Biochemist: The target is an HTH cro/C1-type domain-containing protein from Oscillospiraceae, possibly just one domain of it: MKKEIRIPAYKRIWCKIRYYQQLNDITNETLAKYLNISVRTLSTYDKDAKNLTLGSIDGFLYNTGLSLEQLNTL

The starting binder is an antibody Fv, numbered sequentially along each chain: VH: EVQLVESGGGLVQPGGSLRLSCVASGFTFSSSNMNWVRQAPGKGLEWLSYIDSSGSSTYYADSVKGRFTISRDNAKNSMYLQMNSLRAEDTAVYYCVRRTLIIRPEKPPSLSQSWGQGTLVTVSS VL: DIVMTQSPLSLPVTPGEPASISCRSSQSLTSVDINFLDWYLQKPGQSPQLLIYLASKRFSGVPDRFSGSGSGTDFTLKISRVEAEDVGVYYCMQSWDDRTFGQGTRLEIK

Here is the predicted structure of the unmutated complex.
């Protein structure tokens, strides 16, 4: 039967953050500010987000007003 | 329903200043990111500026950086564009624009986007 | 700045026939399978309206004769059968780094 390809949790979260960014007209500069990272680090995470921290995610949630549950339902 | 109404456009001489307003209704303004977009007569669209819901993060296109300032007053449901050192090439219709993702627990997310009717700014001697 | 190039700039179409508009960016607009590309229509005398977002998703109320496709640097808007109400100027817009519009494609009947 078919086998689900496992996507790492940090990649799933990163995809949701980028999805939210596009839908809400958030610029890369603003996204980087919310995450407390550089704009260059966004490109790094697009390739491999394994170093995305819970601190950065919390900053994003704080600045957007999202709960983690809301982000995951995107 | 959602309304965005721009005002403050008019005729101004080069080097002058003008302040545009965008008054919003029909949604929670304090939770929305806002944008200014302009269109010179007979020309295409140019995205100018962005302000996030709290007003703490802003962005400007290079063509207006240092001359224009975006701001908001969430108590008045209003966004502003202060335009200084105006040039003939700033002649355009100026639109305020809102885009947001509406999230409800029991429904799929839905995208909402609204444009105002625009206000004309003419920079001419 | 990311340069957005549309073609054609003028598109006369007979009603009922298909139409296709191309948009090319100076750098990739694709990140984690997300395409930072929108399509807008500005009908005569109106403010612009969103048609397609994320390169391929139709905005609420947009007829299914409109479709978007593409990734990377190449994107296409298609209208399967043009109707008179489709007249106006079509813009692509990227939101990868900042926001820039293409030059516009004027769609006209005949």
């Amino acid at each position: 039967m078919k086998k689900e390809i496992r996507i790492p949790a940090y990649k799933r979260i990163w995809c949701k953050i980028r999805y939210y960014q596009q839908l809400n007209d958030i610029t890369n500069e603003t996204l980087a500010k919310y995450l407390n990272i550089s704009v260059r680090t966004l490109s790094t995470y697009d390739k491999d987000a394994k170093n995305l921290t819970l601190g950065s995610i919390d900053g994003f949630l704080y600045n957007t007003g999202l709960s983690l549950e809301q982000l995951n339902t995107l | 329903e959602v309304q965005l109404v721009e005002s403050g456009g008019g005729l101004v001489q080069p080097g002058g200043s003008l302040r545009l307003s965008c008054v919003a209704s029909g949604f929670t303004f304090s939770s929305s990111n806002m944008n200014w977009v302009r269109q010179a007569p007979g020309k295409g669209l140019e995205w100018l500026s962005y302000i996030d819901s709290s007003g703490s993060s802003t962005y400007y296109a290079d063509s207006v950086k240092g001359r224009f300032t975006i701001s908001r007053d969430n108590a008045k449901n209003s966004m502003y564009l202060q335009m200084n050192s105006l040039r003939a090439e700033d002649t355009a219709v100026y639109y305020c624009v809102r885009r947001t993702l509406i999230i409800r627990p029991e429904k799929p997310p839905s995208l909402s986007q609204s444009w105002g009717q625009g206000t004309l700014v003419t920079v001419s001697s | 700045d990311i340069v957005m190039t549309q073609s054609p700039l003028s598109l006369p179409v007979t009603p009922g026939e298909p139409a296709s508009i191309s948009c090319r960016s100076s750098q990739s607009l694709t990140s984690v399978d997300i395409n930072f590309l929108d399509w807008y229509l500005q009908k005569p005398g109106q403010s612009p309206q969103l048609l397609i977002y994320l390169a391929s998703k139709r905005f609420s109320g947009v007829p299914d004769r409109f479709s978007g496709s593409g990734s990377g640097t190449d994107f296409t808007l298609k209208i399967s059968r043009v109707e008179a109400e489709d007249v106006g100027v079509y813009y692509c817009m990227q939101s990868w780094d900042d926001r820039t519009f293409g030059q516009g494609t004027r769609l006209e009947i005949k």

Where do they meet?

Structural biologist: At a largely helical site. The light chain covers target Trp14, Arg18, Tyr19 and Asp46, the heavy chain reaches target Thr27, Thr30 and Tyr34, and both meet the stretch from Gln22 to Asp25. All structures and effects here are model predictions, untested by experiment.

Biochemist: Heavy Tyr50 in CDR-H2 rests against target Ile26, Thr27 and Thr30. True or false: Y50E strengthens binding.

Structural biologist: False; predicted binding weakens. Glutamate keeps only the Thr27 contact, probably because it cannot cover the surface as the ring does.

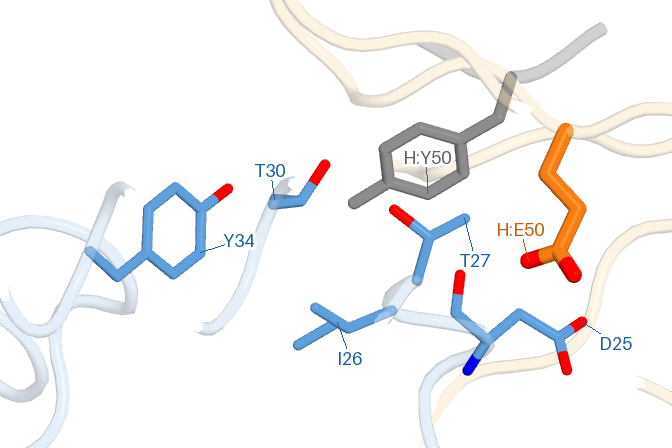
Heavy Y50E near target Ile26, Thr27 and Thr30, with the old side chain gray, the new one orange and the target blue. The close-ups each come from a single predicted structure, whose polar contacts are dashed; the text follows the consensus of the predictions, so the two can differ.

Biochemist: Light Arg99 in CDR-L3 forms a salt bridge with target Asp25 and hydrogen-bonds to its backbone. Does R99Y retain, exceed or fall short of the starting binding?

Structural biologist: It is predicted to fall far short. No reliable pose emerges, but a neutral tyrosine cannot replace that charge pairing.

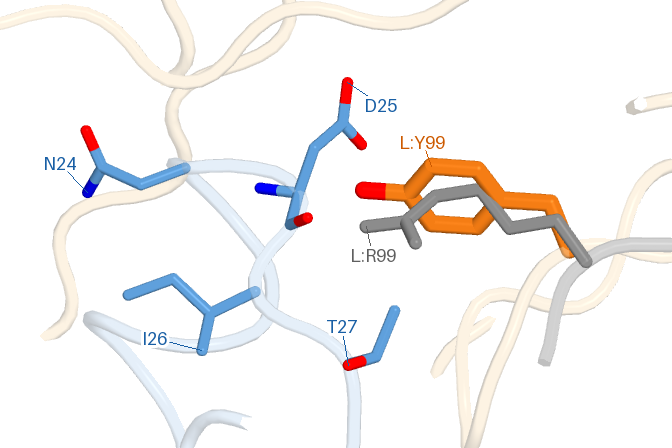
Light R99Y, overlaid on the earlier pose, near target Asp25.

Biochemist: In CDR-L1, light Val32 touches target Trp14, Cys15 and Asp46, and light Asn35 grazes Gln22. How do light V32E, N35Q and R99Y together affect recognition?

Structural biologist: Modelled recognition suffers greatly, again without a dependable pose. R99Y alone could explain that, so the other two cannot be judged.

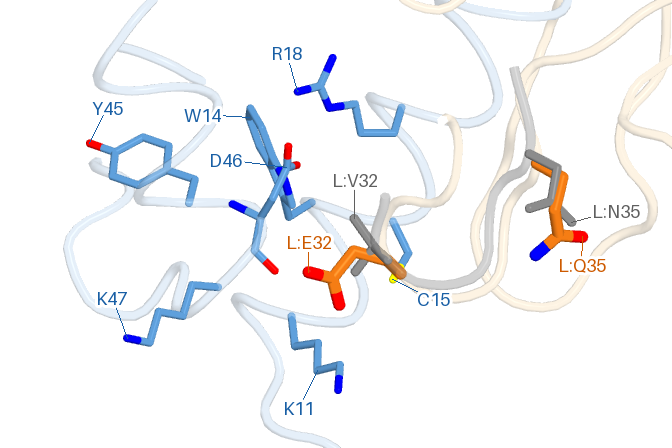
Light V32E and N35Q, overlaid on the earlier pose, with target Trp14, Cys15, Arg18 and Asp46.

Biochemist: Light Asp98 in CDR-L3 has no consistent target contact. Is D98P an improvement?

Structural biologist: Yes, a large predicted improvement, and this mutant becomes the running best. Proline makes no lasting contact either, but heavy Tyr50, Ser56 and Arg99 gain hydrogen bonds, while some contacts disappear, including heavy Arg99's salt bridge to target Asp25. Proline may stiffen the loop beside light Arg99, or removing the charge may help.

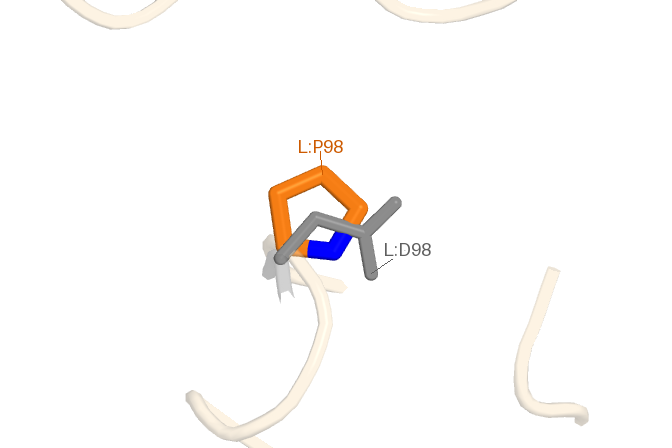
Light D98P, with no target residue close enough to draw.

Biochemist: Heavy Arg104 in CDR-H3 also lacks a stable contact. What would you expect from R104F?

Structural biologist: Expect roughly unchanged binding. Phenylalanine finds no partner either, and the running best stays.

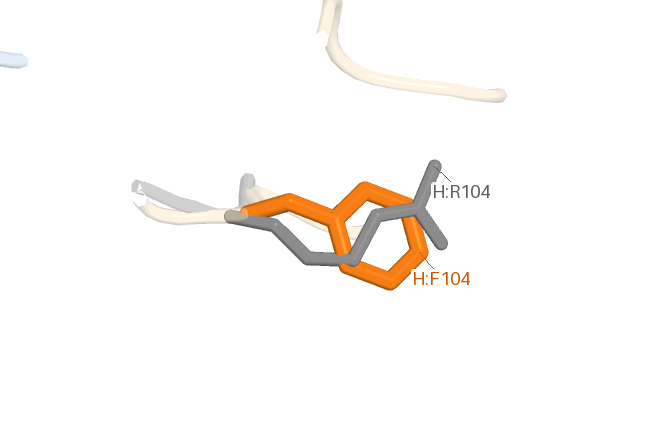
Heavy R104F, with no target residue within drawing range.

Biochemist: Heavy Tyr59 lies against target Glu29, and heavy Thr100 hydrogen-bonds to target Asn24. Does combining heavy Y59L, T100N and R104F tend to improve or spoil binding?

Structural biologist: It tends to improve it in the model, and all three carry forward. Leucine touches target Thr27 and Glu29, asparagine only brushes Asn24, and heavy Leu101 gains contact with target Tyr20. R104F looks neutral alone, but no single substitution can take the credit.

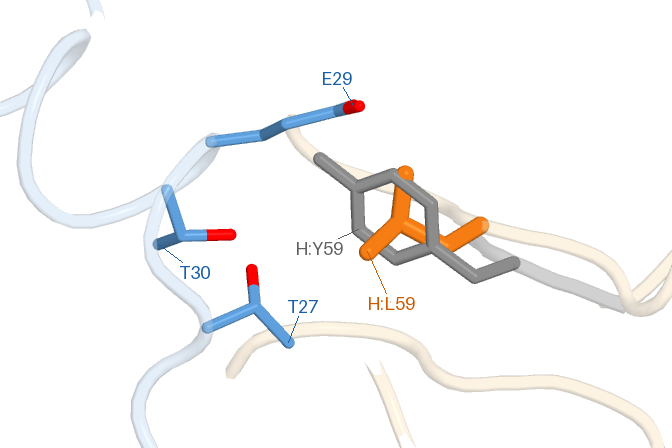
Heavy Y59L beside target Thr27, Glu29 and Thr30.

Biochemist: Next come heavy L59E, replacing that leucine, and light I34Y and Y53R. Light Ile34 contacts target Arg18, Tyr19 and Gln22, and light framework Tyr53 contacts Leu23. True or false: these strengthen binding.

Structural biologist: False; computed binding is essentially unchanged, so none is kept. Glutamate hydrogen-bonds to target Thr27 but sits near the negative Glu29, tyrosine trades Gln22 for Cys15, and arginine still touches Leu23. Gains and costs may cancel.

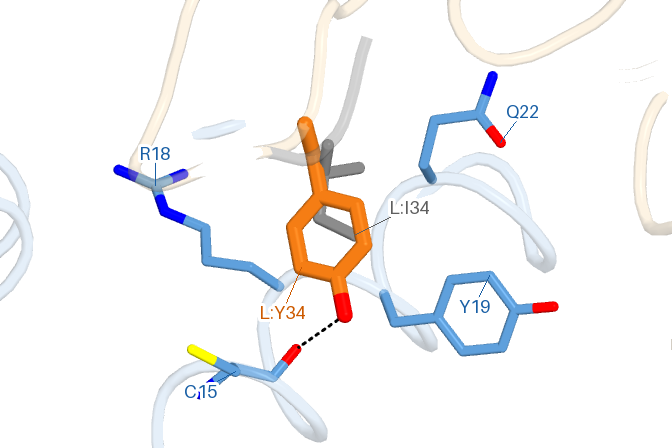
Light I34Y among target Cys15, Arg18, Tyr19 and Gln22.

Biochemist: Light Trp96 leans on target Arg18 and bonds through its backbone to Asn28, while light Arg99 holds Asp25. Does light W96Y with R99W match, exceed or fall short of the running best?

Structural biologist: It falls far short in the prediction. Tyrosine scarcely reaches target Asn28 and Asp46, tryptophan touches Asp25 without polar bonds, and heavy CDR-H2 loses hydrogen bonds. Losing the arginine is a plausible cause, though not isolated here.

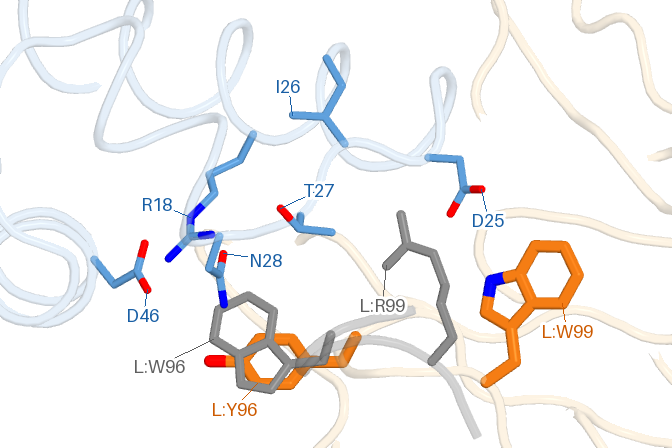
Light W96Y and R99W with target Arg18, Asp25, Asn28 and Asp46.

Biochemist: Heavy Asp52 in CDR-H2 touches target Thr30 and hydrogen-bonds to Tyr34. What does D52G do to recognition?

Structural biologist: Predicted recognition suffers badly. Glycine loses both contacts, and heavy Ser56 and Ser57 lose contacts too, suggesting that aspartate helps organise this loop.

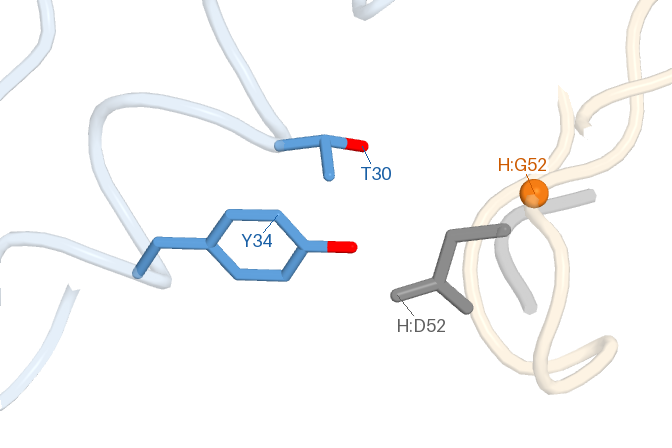
Heavy D52G near target Thr30 and Tyr34.

Biochemist: Is heavy D52L, at that same aspartate, an improvement?

Structural biologist: No, a predicted regression, though a milder one. Leucine still touches target Thr30, which may soften the loss, but it cannot hydrogen-bond to Tyr34, and the nearby serines again lose contacts. Aspartate stays.

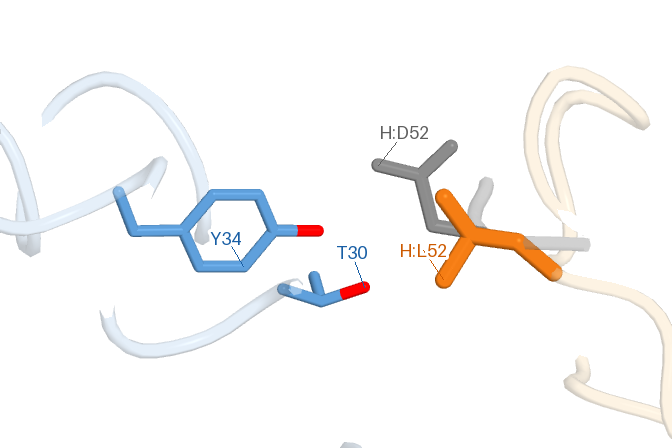
Heavy D52L near target Thr30 and Tyr34.

Biochemist: Heavy Leu101 nestles against target Tyr20 and Leu23, while light Leu37 skims Gln22. What would you expect from heavy L101W with light L37K?

Structural biologist: Likely weaker binding, by prediction. Tryptophan keeps target Leu23 and a backbone bond to Asn24 but loses Tyr20, and lysine hardly reaches Gln22. Either the bulk or the new charge could be responsible.

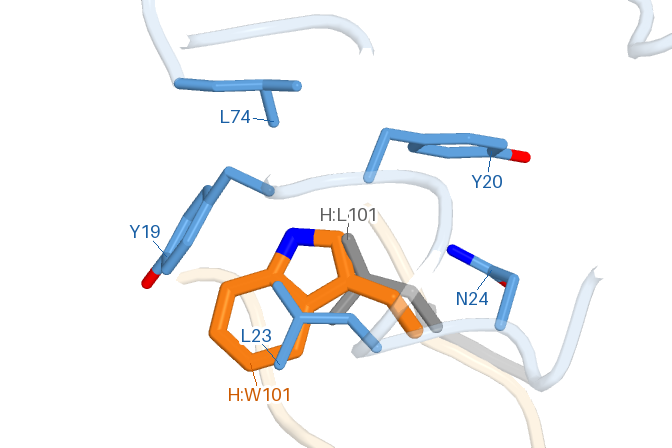
Heavy L101W with target Tyr20, Leu23 and Asn24.

Biochemist: Heavy Ser53 just brushes target Tyr34. Does S53A tend to improve or spoil binding?

Structural biologist: It seems to do neither in the model, and is not kept. Alanine gives up a marginal contact that probably contributes little.

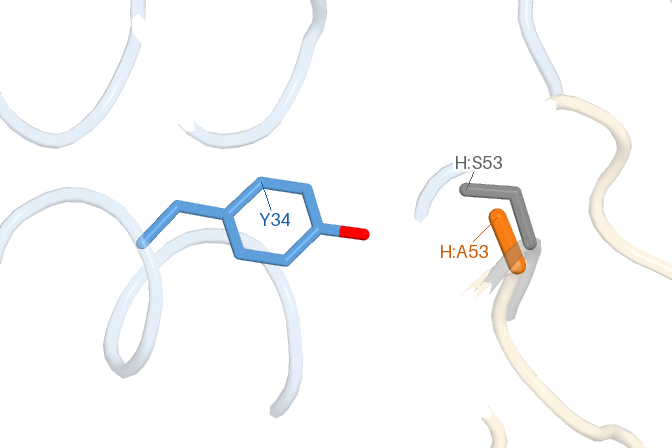
Heavy S53A near target Tyr34.

Biochemist: Light Arg99 still pairs with target Asp25. True or false: light R99Y strengthens binding in the present running best.

Structural biologist: False; predicted binding is much weaker, with no trustworthy pose. The accumulated substitutions apparently cannot compensate for losing that arginine.

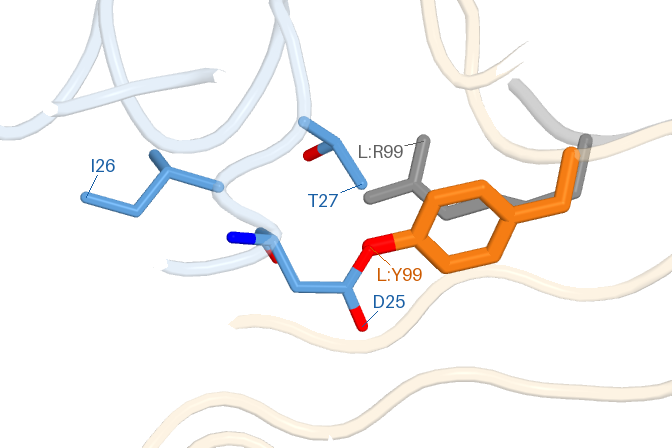
Light R99Y, overlaid on the earlier pose, near target Asp25, Ile26 and Thr27.

Biochemist: Heavy Leu59 touches target Thr27 and Glu29, and light Ser31 hydrogen-bonds to target Arg18 and Asp46. Does heavy L59Y with light S31A retain, exceed or fall short of current binding?

Structural biologist: It retains it, as computed, and neither is adopted. Tyrosine adds a hydrogen bond to target Glu29, alanine merely touches Arg18, and heavy Asp52 loses its bond to Tyr34. Gains may offset losses, and that bond alone probably does not explain the aspartate's value.

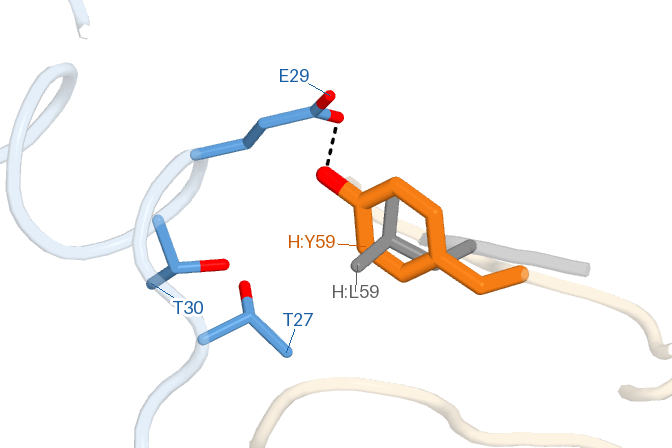
Heavy L59Y beside target Thr27, Glu29 and Thr30.

Biochemist: Heavy Arg99 in CDR-H3 hydrogen-bonds to target Gln22 and the Leu23 backbone, and touches Asp25. Light Trp96 contacts target Arg18 and Asn28. How does heavy R99K with light W96R affect recognition?

Structural biologist: Predicted recognition improves, and both join the running best. Lysine keeps the bonds to target Gln22 and forms a salt bridge with Asp25. The new arginine keeps the backbone bond to target Asn28 and pairs with Asp46, despite the positive Arg18 nearby. Better charge matching is a likely reason, but the two contributions cannot be separated.

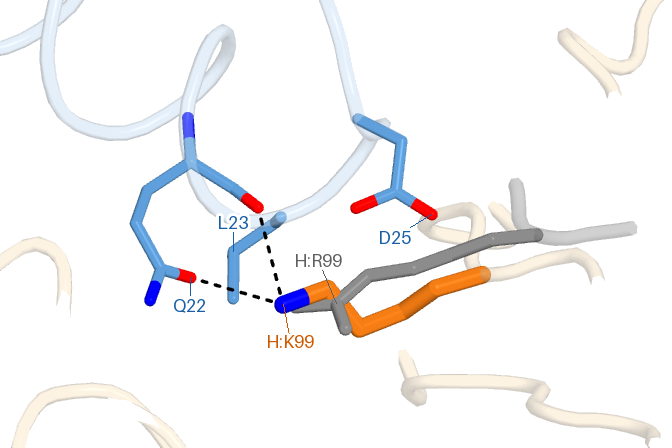
Heavy R99K with target Gln22, Leu23 and Asp25.

Biochemist: Light Phe36 in CDR-L1 lies against target Arg18, Gln21 and Gln22. Is F36R an improvement?

Structural biologist: No, a large predicted regression, without a credible pose. Replacing the ring probably sacrifices packing and brings a positive charge near target Arg18.

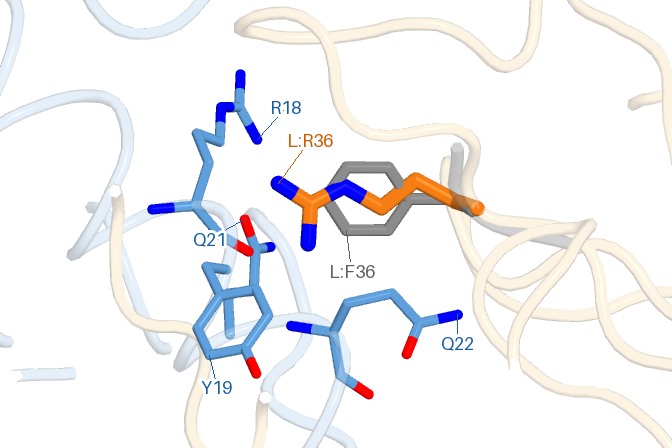
Light F36R, overlaid on the earlier pose, with target Arg18, Tyr19, Gln21 and Gln22.

Biochemist: Which design is best overall?

Structural biologist: The one with heavy Y59L, R99K, T100N and R104F plus light W96R and D98P. Its interface is confidently modelled, and its predicted binding is far better than at the start: VH: EVQLVESGGGLVQPGGSLRLSCVASGFTFSSSNMNWVRQAPGKGLEWLSYIDSSGSSTLYADSVKGRFTISRDNAKNSMYLQMNSLRAEDTAVYYCVRKNLIIFPEKPPSLSQSWGQGTLVTVSS VL: DIVMTQSPLSLPVTPGEPASISCRSSQSLTSVDINFLDWYLQKPGQSPQLLIYLASKRFSGVPDRFSGSGSGTDFTLKISRVEAEDVGVYYCMQSRDPRTFGQGTRLEIK

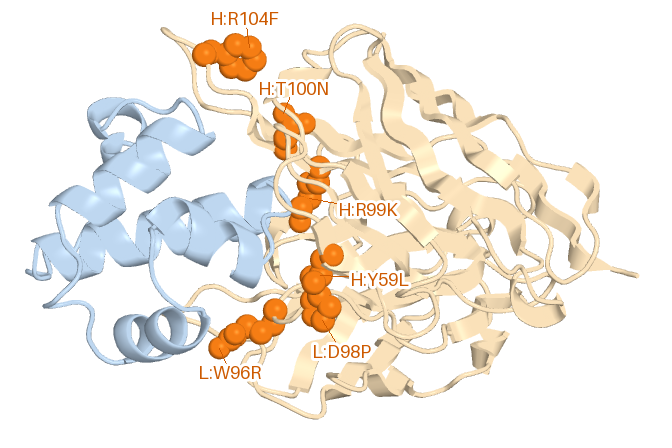
The final complex, with the target pale blue, the binder pale orange and side chains that differ from the start as orange spheres.

Biochemist: What does this target want from a binder?

Structural biologist: The predictions favor positive side chains facing its aspartates: light Arg99 at target Asp25 above all, and, as a pair, heavy Lys99 at Asp25 and light Arg96 at Asp46. They favor aromatic rings at heavy 50 and light 36, aspartate at heavy 52, and proline at light 98, just off the interface. Leucine at heavy 101 appears to suit target Leu23, while heavy 53 and 104 tolerate the changes tried. They argue against aromatics at light 99, glutamate at heavy 50, arginine at light 36, and glycine or leucine at heavy 52.